# Refining a nanobody against an Enterococcus DUF3958 protein

The target was a DUF3958 family protein from Enterococcus rivorum, possibly a single domain of it. The site was a helical surface where hydrophobic side chains lay among charged and polar ones.

Target sequence: MKADREKEEYRFRSMITRAQEDQELNKRRQRNLQEQQEEIYIVAQKEQQLYAETISYAEEGERGYFQESMDESQWLSRKIQEELSKQQEALQGGYRNLMKQEEELLFQRQKRWQGEESNES

Starting nanobody: QVQLQESGGGLVQAGGSLRLSCAASGSISSFFLSGWYRQAPGKEREFVAAIINEVVTIYADSVKGRFTISRDNAKNTVYLQMNSLKPEDTAVYYCAVSQGRIIQFDYWGQGTQVTVSS

The two are predicted to dock like this:
């Protein structure tokens, strides 16, 4: 009886610990993604600024080529930002789900303690 | 100077799979963007997939869900896993890398032929 309940309590603690570890891993992934977003933004801004400067120096016959390159850079930069936003939202949603999992485990553990008190008292 | 060598191309039946590799050698610093392009006879070179800083992957709509780009930094190698291949995937596949730009790649490979028979 007590040994079985001690094993069940150990299993709850293990599951809760794993949920907390998964939450921390998710937070690390969110921080890393944010750092990548900042780096990519800086590179994109520098590239677009370089094209704008190149266009300002270009002879009239060359401007169309550099304008097309700038347009392509802007398009790909938008695609990258869209993908980054999707990944950010997915990580945030995953974090919320991990918090709900921990909350449910804590609730079930509390119910077993309350049931234990009722049976033994 | 950086040299890129593609491998893993060949002839495959529709529905099959191939894995392309792009090995980089020479004077190498970190790569910002690595990508795959393809060119079928009589067509313009088209974008297939890119990986930016090992975090962001972008795919052309025509290959999304079938192709997966990945990178092994220890080997300086970029991979393209191609599944559920179709005859319209037939092309010469080129890898390209950039050290600090998004669309003007610094280095291009020689290309590898992929042929998908019906």
């Amino acid at each position: 009886m007590k040994a079985d309940r001690e094993k069940e309590e150990y299993r709850f603690r293990s599951m809760i610990t794993r949920a907390q570890e998964d939450q921390e891993l998710n937070k690390r992934r969110q921080r890393n993604l944010q750092e990548q977003q900042e780096e990519i933004y800086i590179v994109a801004q520098k590239e677009q600024q370089l094209y704008a400067e190149t266009i300002s120096y270009a002879e009239e016959g060359e401007r169309g080529y550099f304008q097309e390159s700038m347009d392509e850079s802007q398009w790909l930069s938008r695609k990258i930002q869209e993908e980054l936003s999707k990944q950010q939202e997915a990580l945030q949603g995953g974090y919320r789900n991990l918090m709900k999992q921990e909350e449910e485990l804590l609730f079930q553990r509390q119910k077993r303690w309350q049931g234990e008190e009722s049976n033994e008292s | 100077q950086v040299q890129l060598q593609e491998s893993g191309g060949g002839l495959v039946q529709a529905g099959g799979s191939l894995r392309l590799s792009c090995a980089a050698s020479g004077s190498i610093s970190s790569f910002f963007l690595s990508g795959w392009y393809r060119q079928a006879p009589g067509k313009e070179r088209e974008f297939v997939a890119a990986i930016i800083n090992e975090v962001v992957t972008i795919y052309a709509d025509s290959v999304k869900g079938r192709f997966t780009i990945s990178r092994d930094n220890a080997k300086n190698t970029v991979y393209l896993q191609m599944n559920s291949l179709k005859p319209e995937d037939t092309a010469v596949y080129y890898c390209a890398v950039s050290q600090g730009r998004i669309i003007q790649f610094d280095y291009w490979g020689q290309g590898t032929q992929v042929t998908v028979s019906s």

Residues were numbered sequentially along each chain, without an antibody numbering scheme. Every structure and every effect on binding described here came from computation rather than experiment.

In the starting complex, the nanobody's CDR1 rested on target Ile40 and Val43, CDR2 reached from Gln36 across Ile80 to Gln87, and CDR3 lay around Glu47, Tyr51 and Leu76. Each variant was built on the incumbent, the best design so far, and compared with it.

## The CDR3 loop

Carrying I103E, the modelled complex appeared less stable than the starting one. Binder Ile103 had packed against target Tyr51, Glu72 and Ser73, with a backbone hydrogen bond to Glu47. The variant yielded no reliable pose, plausibly because a carboxylate was unwelcome between two target glutamates.

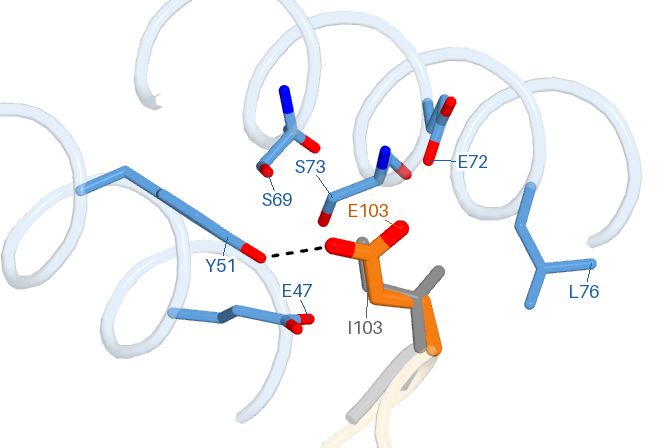
The I103E site near Glu47, Tyr51 and Glu72, with the old side chain gray, the new one orange and target residues blue. In every panel, a dashed line is a polar contact in that particular model; only those that persist from model to model count as bonds in the text.

R101K/Q104L made predicted binding stronger, and this variant became the incumbent. Binder Arg101 had only grazed target Glu47, whereas lysine formed a salt bridge with Glu39. At binder position 104, leucine gave up glutamine's hydrogen bond to target Tyr51 and packed against Glu72, while neighbouring Ile103 gained contact with target Val43 and Ala44. Either mutation, or both, could have supplied the benefit.

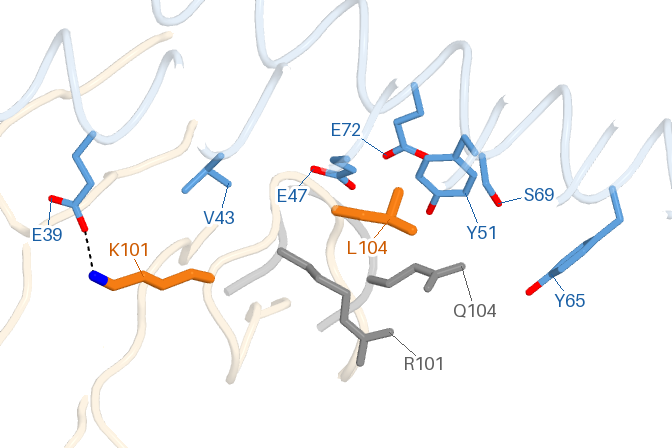
R101K/Q104L with target Glu39, Glu47, Tyr51 and Glu72.

With I103L in place, predicted binding was about the same, so the incumbent stayed. Leucine kept target Ala44, Ser77 and the backbone bond to Glu47, but lost Val43, Leu76 and the backbone bond to Ser73. The exact branching of this hydrophobic side chain apparently mattered little.

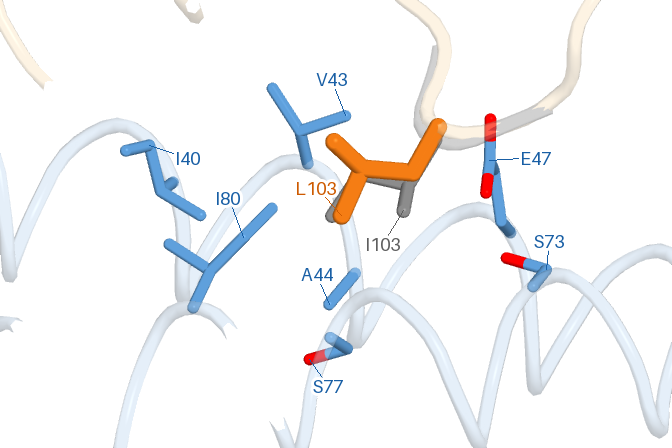
I103L among target Val43, Ala44, Glu47 and Ser77.

## CDR1, CDR2 and their neighbours

Given I58L/F105Y, the model expected diminished binding. Leucine at binder position 58 met the same target residues as isoleucine: Lys79, Ile80 and Glu83. Tyr105, however, hardly reached target Leu76, on which phenylalanine had packed, and binder Lys101 lost its salt bridge. A hydroxyl may have suited that greasy spot poorly, but neither mutation was tested alone.

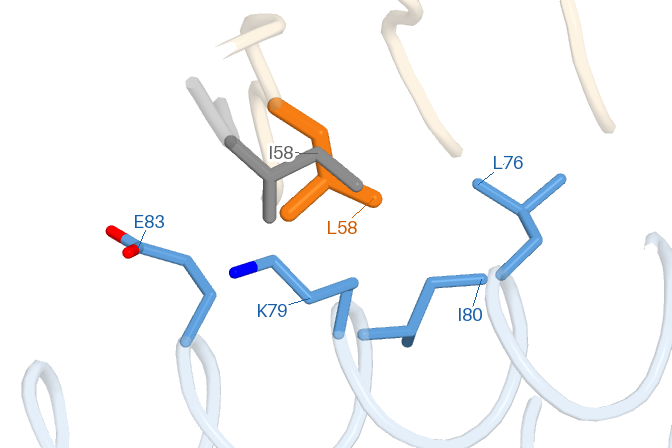
I58L beside target Leu76, Lys79, Ile80 and Glu83.

Carrying N53L, the modelled complex was probably less stable than the incumbent. Binder Asn53 had hydrogen-bonded to target Gln36 and Glu39. Leucine could only pack against them and Ile40; the pose shifted, and binder Lys101 parted from Glu39. A small polar side chain seemed a better match for these polar partners.

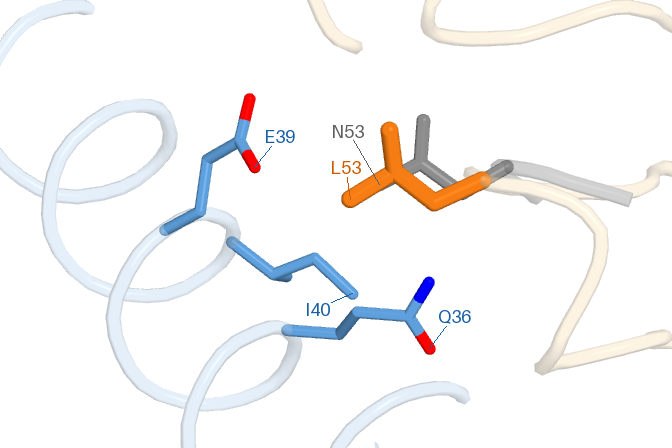
N53L facing target Gln36, Glu39 and Ile40.

F32L/I58P made no clear difference to predicted binding and was not kept. Binder position 32 moved its contact from target Val43 to Ile40, and proline at 58 held Lys79 and Glu83 while releasing Ile80. Binder Leu33 picked up target Leu76 and Ile80, perhaps compensating.

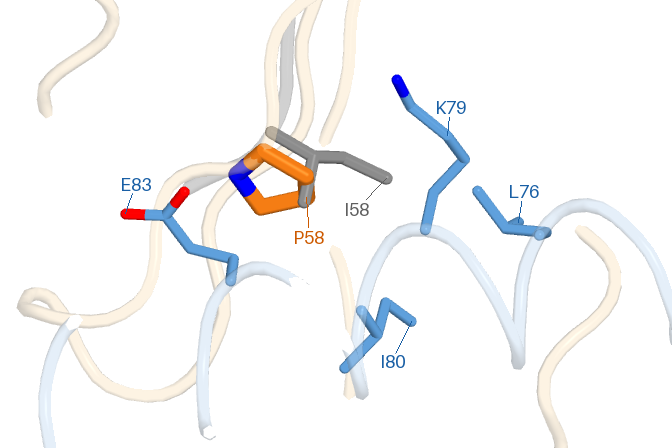
I58P next to target Lys79, Ile80 and Glu83.

With N53Y in place, predicted binding was weaker than for the incumbent. Tyrosine still hydrogen-bonded to target Glu39, but merely packed against Gln36 and Ile40. The pose again shifted, and salt bridges from binder Lys101 to Glu39 and from binder Arg45 to Glu72 disappeared. As with leucine, the extra bulk may have displaced the nanobody.

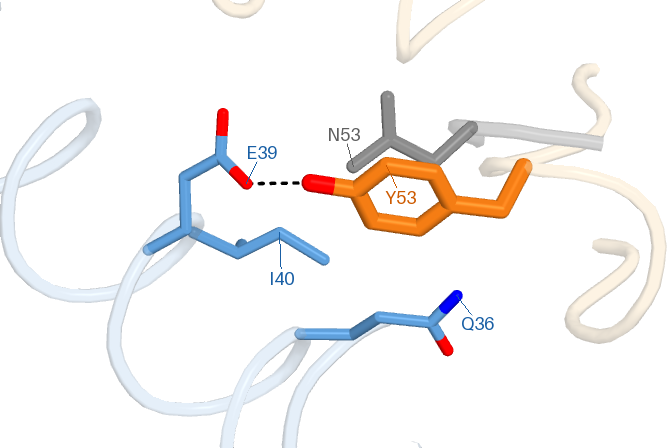
N53Y with target Gln36, Glu39 and Ile40.

Given F32P, the model expected greatly diminished binding. Binder Phe32 had rested on target Val43, and the proline variant could not be placed with confidence. Since leucine had been tolerated here in a pair, proline's rigid backbone and missing amide hydrogen were likelier causes than loss of the aromatic ring.

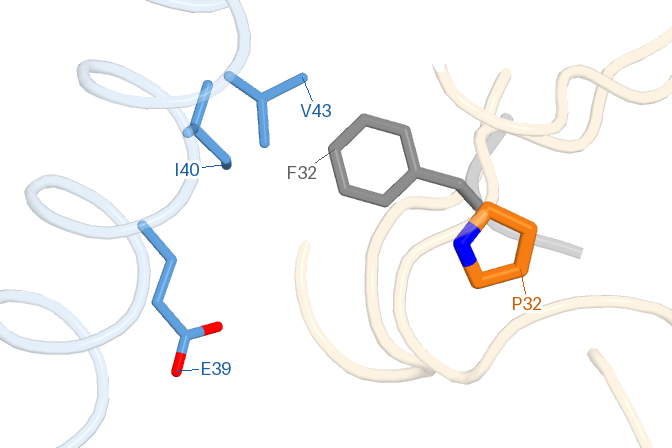
F32P near target Glu39, Ile40 and Val43.

Carrying V56P/F105W, the modelled complex appeared less stable than the incumbent. Binder Val56 had packed against target Glu83 and Leu84, whereas proline only skimmed Leu84 and Gln87. Tryptophan at 105 retained target Leu76, though binder Ile103 lost its hold on Ser73 and Ser77. Both mutations were plausible contributors.

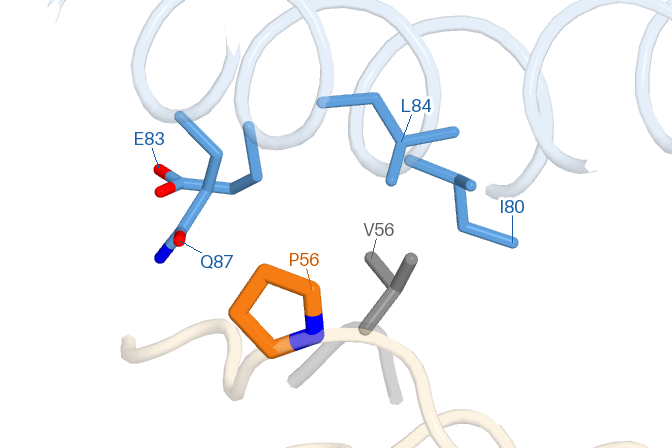
V56P alongside target Glu83, Leu84 and Gln87.

N53Y/V55I made predicted binding much weaker. Binder Asn53 had bonded to target Gln36 and Glu39, and Val55 had lightly touched Gln87; the variant produced no trustworthy pose. N53Y was already unfavorable alone, and enlarging a nearby residue may have compounded the crowding.

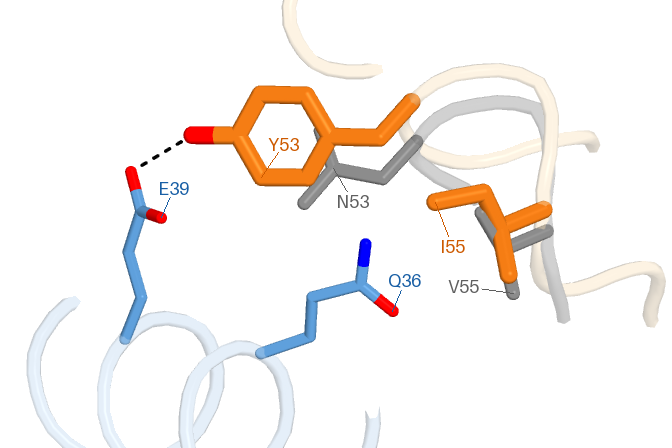
N53Y/V55I with target Gln36 and Glu39.

## Around target Val43 and Glu47

With I102K in place, predicted binding was stronger, and the variant became the incumbent. Both side chains only brushed target Val43 and Glu47, and binder Arg45 lost its salt bridge to Glu72, so the contacts did not explain the gain. Replacing a little-used hydrophobe with a polar, positive residue near an acidic surface may have helped.

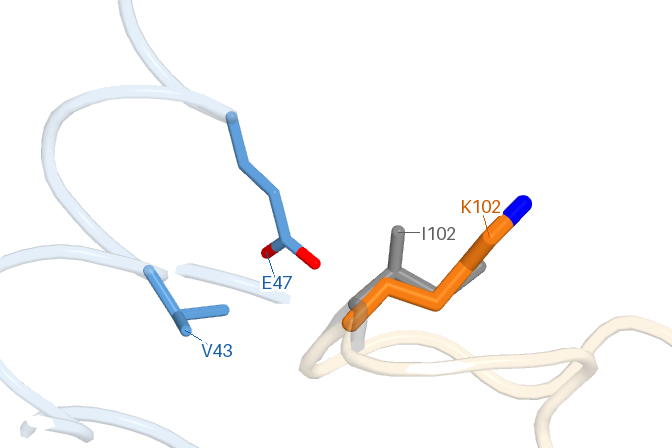
I102K near target Val43 and Glu47.

Given K101A/I103T, the model expected essentially unaltered binding, and the incumbent stayed. Alanine removed the salt bridge to target Glu39. Threonine gave up isoleucine's packing and backbone bonds, making only glancing contact with target Val43, Glu47 and Leu50. The pose shifted, bringing binder Phe32 onto target Ile40 and binder Leu33 onto Ile80, which may have offset these losses.

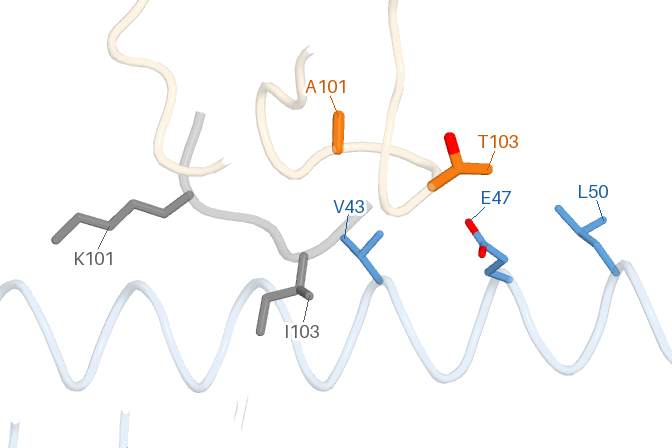
K101A/I103T with target Val43, Glu47 and Leu50, the old binder laid onto the new pose.

Carrying K102N/L104A, the modelled complex appeared as stable as the incumbent, which was retained. Asparagine, like lysine, scarcely met target Val43 and Glu47. Alanine surrendered leucine's packing on target Tyr51, Ser69 and Glu72, while binder Ile103 gained Ile80. Neither the charge at 102 nor the bulk at 104 seemed indispensable.

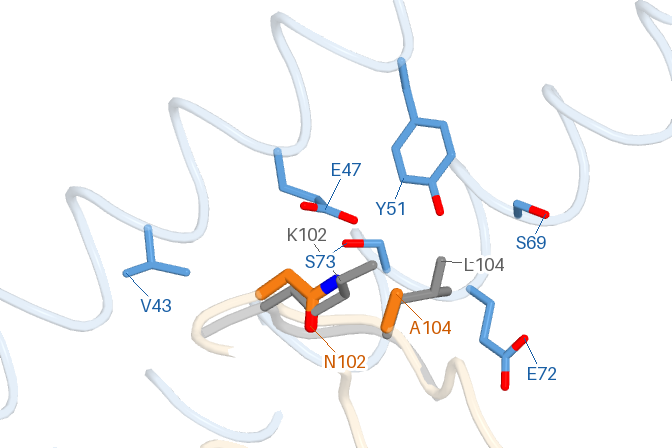
K102N/L104A with target Glu47, Tyr51, Ser69 and Glu72.

## Across the helical face

I58F/K102S made predicted binding weaker. Phenylalanine kept target Ile80 and Glu83 but lost Lys79, while serine formed a hydrogen bond to Glu47 that lysine had lacked. A new hydrogen bond thus did not guarantee improvement. The ring may have fitted poorly, although the two effects could not be separated.

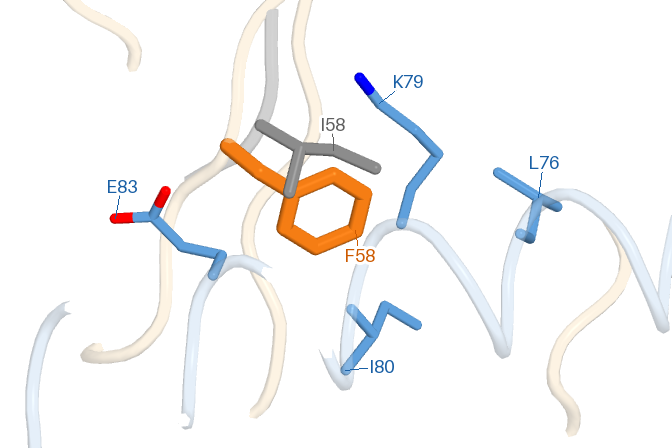
I58F against target Lys79, Ile80 and Glu83.

With I52H/L104F in place, predicted binding was about the same, and neither mutation was kept. Histidine retained target Ile40 but not Ile80, and phenylalanine packed on Glu47 instead of Tyr51, Ser69 and Glu72. New contacts, including a backbone bond from binder Val55 to target Gln87, possibly balanced the exchange.

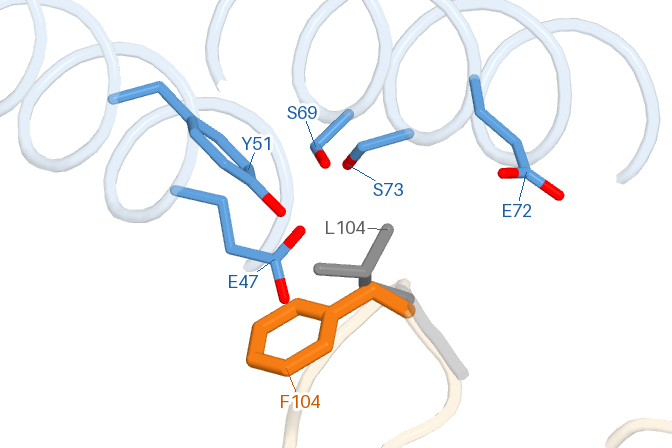
L104F among target Glu47, Tyr51, Ser69 and Glu72.

Given F32Y/V55I, the model expected unaltered binding, leaving the incumbent in place. Tyrosine packed on target Val43, where phenylalanine had by now only grazed Glu39 and Ile40, and isoleucine met Gln36 just as valine had. Binder Ile103 gained target Ile80 but lost its backbone bond to Glu47. V55I therefore seemed tolerable in this setting, with binder Asn53 intact.

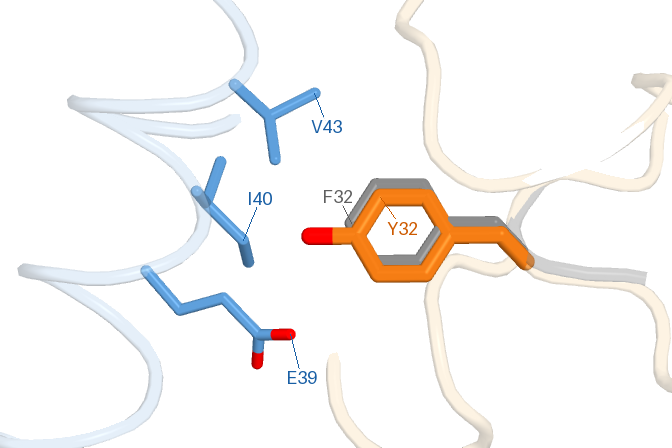
F32Y beside target Glu39, Ile40 and Val43.

Carrying I52Y, the modelled complex appeared more stable, and this variant became the incumbent. Binder Ile52 had packed on target Ile40 and Ile80. Tyrosine kept Ile40, added Gln36 and hydrogen-bonded to Glu39, while binder Leu33 took over Ile80 and binder Phe32 settled on Ile40. The longer ring and its hydroxyl probably suited this boundary between greasy and polar surface, reaching a partner that histidine had not.

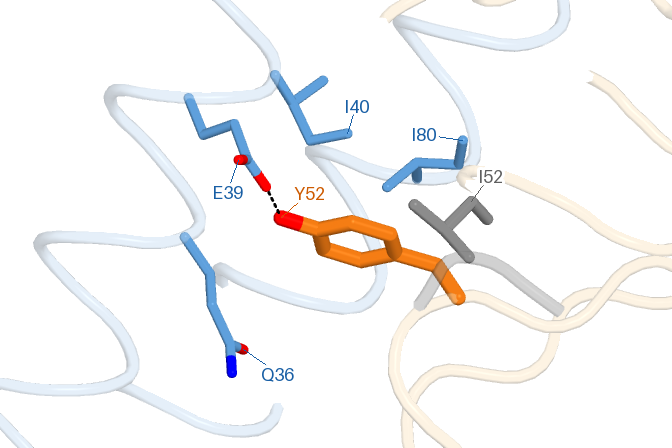
I52Y with target Gln36, Glu39, Ile40 and Ile80.

K101R made predicted binding no different, so lysine stayed. Arginine reproduced both the salt bridge to target Glu39 and the packing on Val43. This hinted that Q104L had driven the earlier paired gain, though the surrounding sequence had since changed.

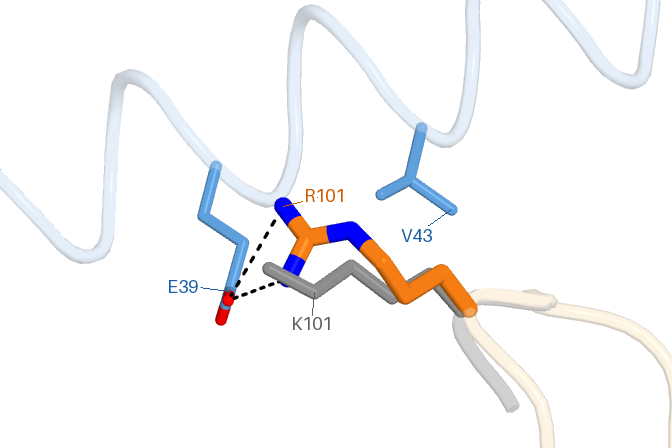
K101R next to target Glu39 and Val43.

## The assembled interface

The best design carried I52Y/R101K/I102K/Q104L. Its predicted binding was far stronger than that of the starting nanobody, and its interface was modelled with confidence.

Final nanobody: QVQLQESGGGLVQAGGSLRLSCAASGSISSFFLSGWYRQAPGKEREFVAAIYNEVVTIYADSVKGRFTISRDNAKNTVYLQMNSLKPEDTAVYYCAVSQGKKILFDYWGQGTQVTVSS

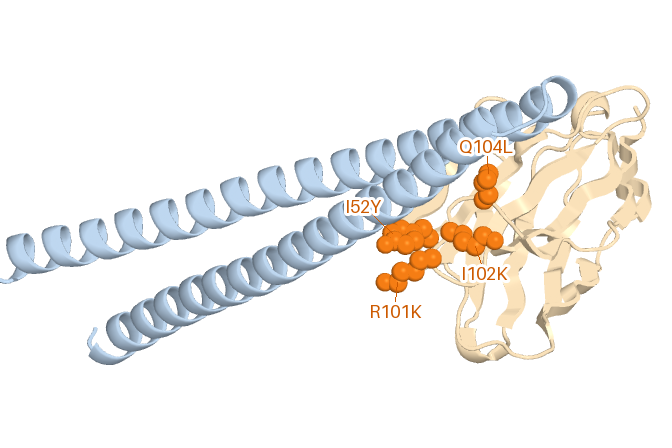
The final complex, with the target pale blue, the binder pale orange and side chains that differ from the start as orange spheres.

## What the predictions favored

The predictions favored covering the target's hydrophobic strip of Ile40, Val43, Ala44, Leu76, Ile80 and Leu84 with nonpolar side chains. In the final design, binder Phe32, Leu33, Val56, Ile58 and Ile103 did much of this work, helped by framework Phe47 on target Trp75 and Leu76. Position 103 accepted other uncharged residues, and leucine at 104 packed broadly around target Tyr51 and Glu72, though paired variants tolerated smaller and larger replacements.

Along the polar edges, the favored arrangement combined tyrosine at binder position 52, small polar asparagine at 53 and either lysine or arginine at 101, all near target Glu39. Lysine was preferred to isoleucine at 102. The backbone of binder residues 103 and 104 bonded to target Glu47, and framework Tyr37 bonded to Glu72.

The clearest things to avoid, on these predictions, were glutamate at binder position 103, proline at 32 and bulkier, more hydrophobic residues at 53. Proline at 56, leucine or phenylalanine at 58, serine at 102 and larger aromatics at 105 also warranted caution, although each appeared only in an unfavorable pair.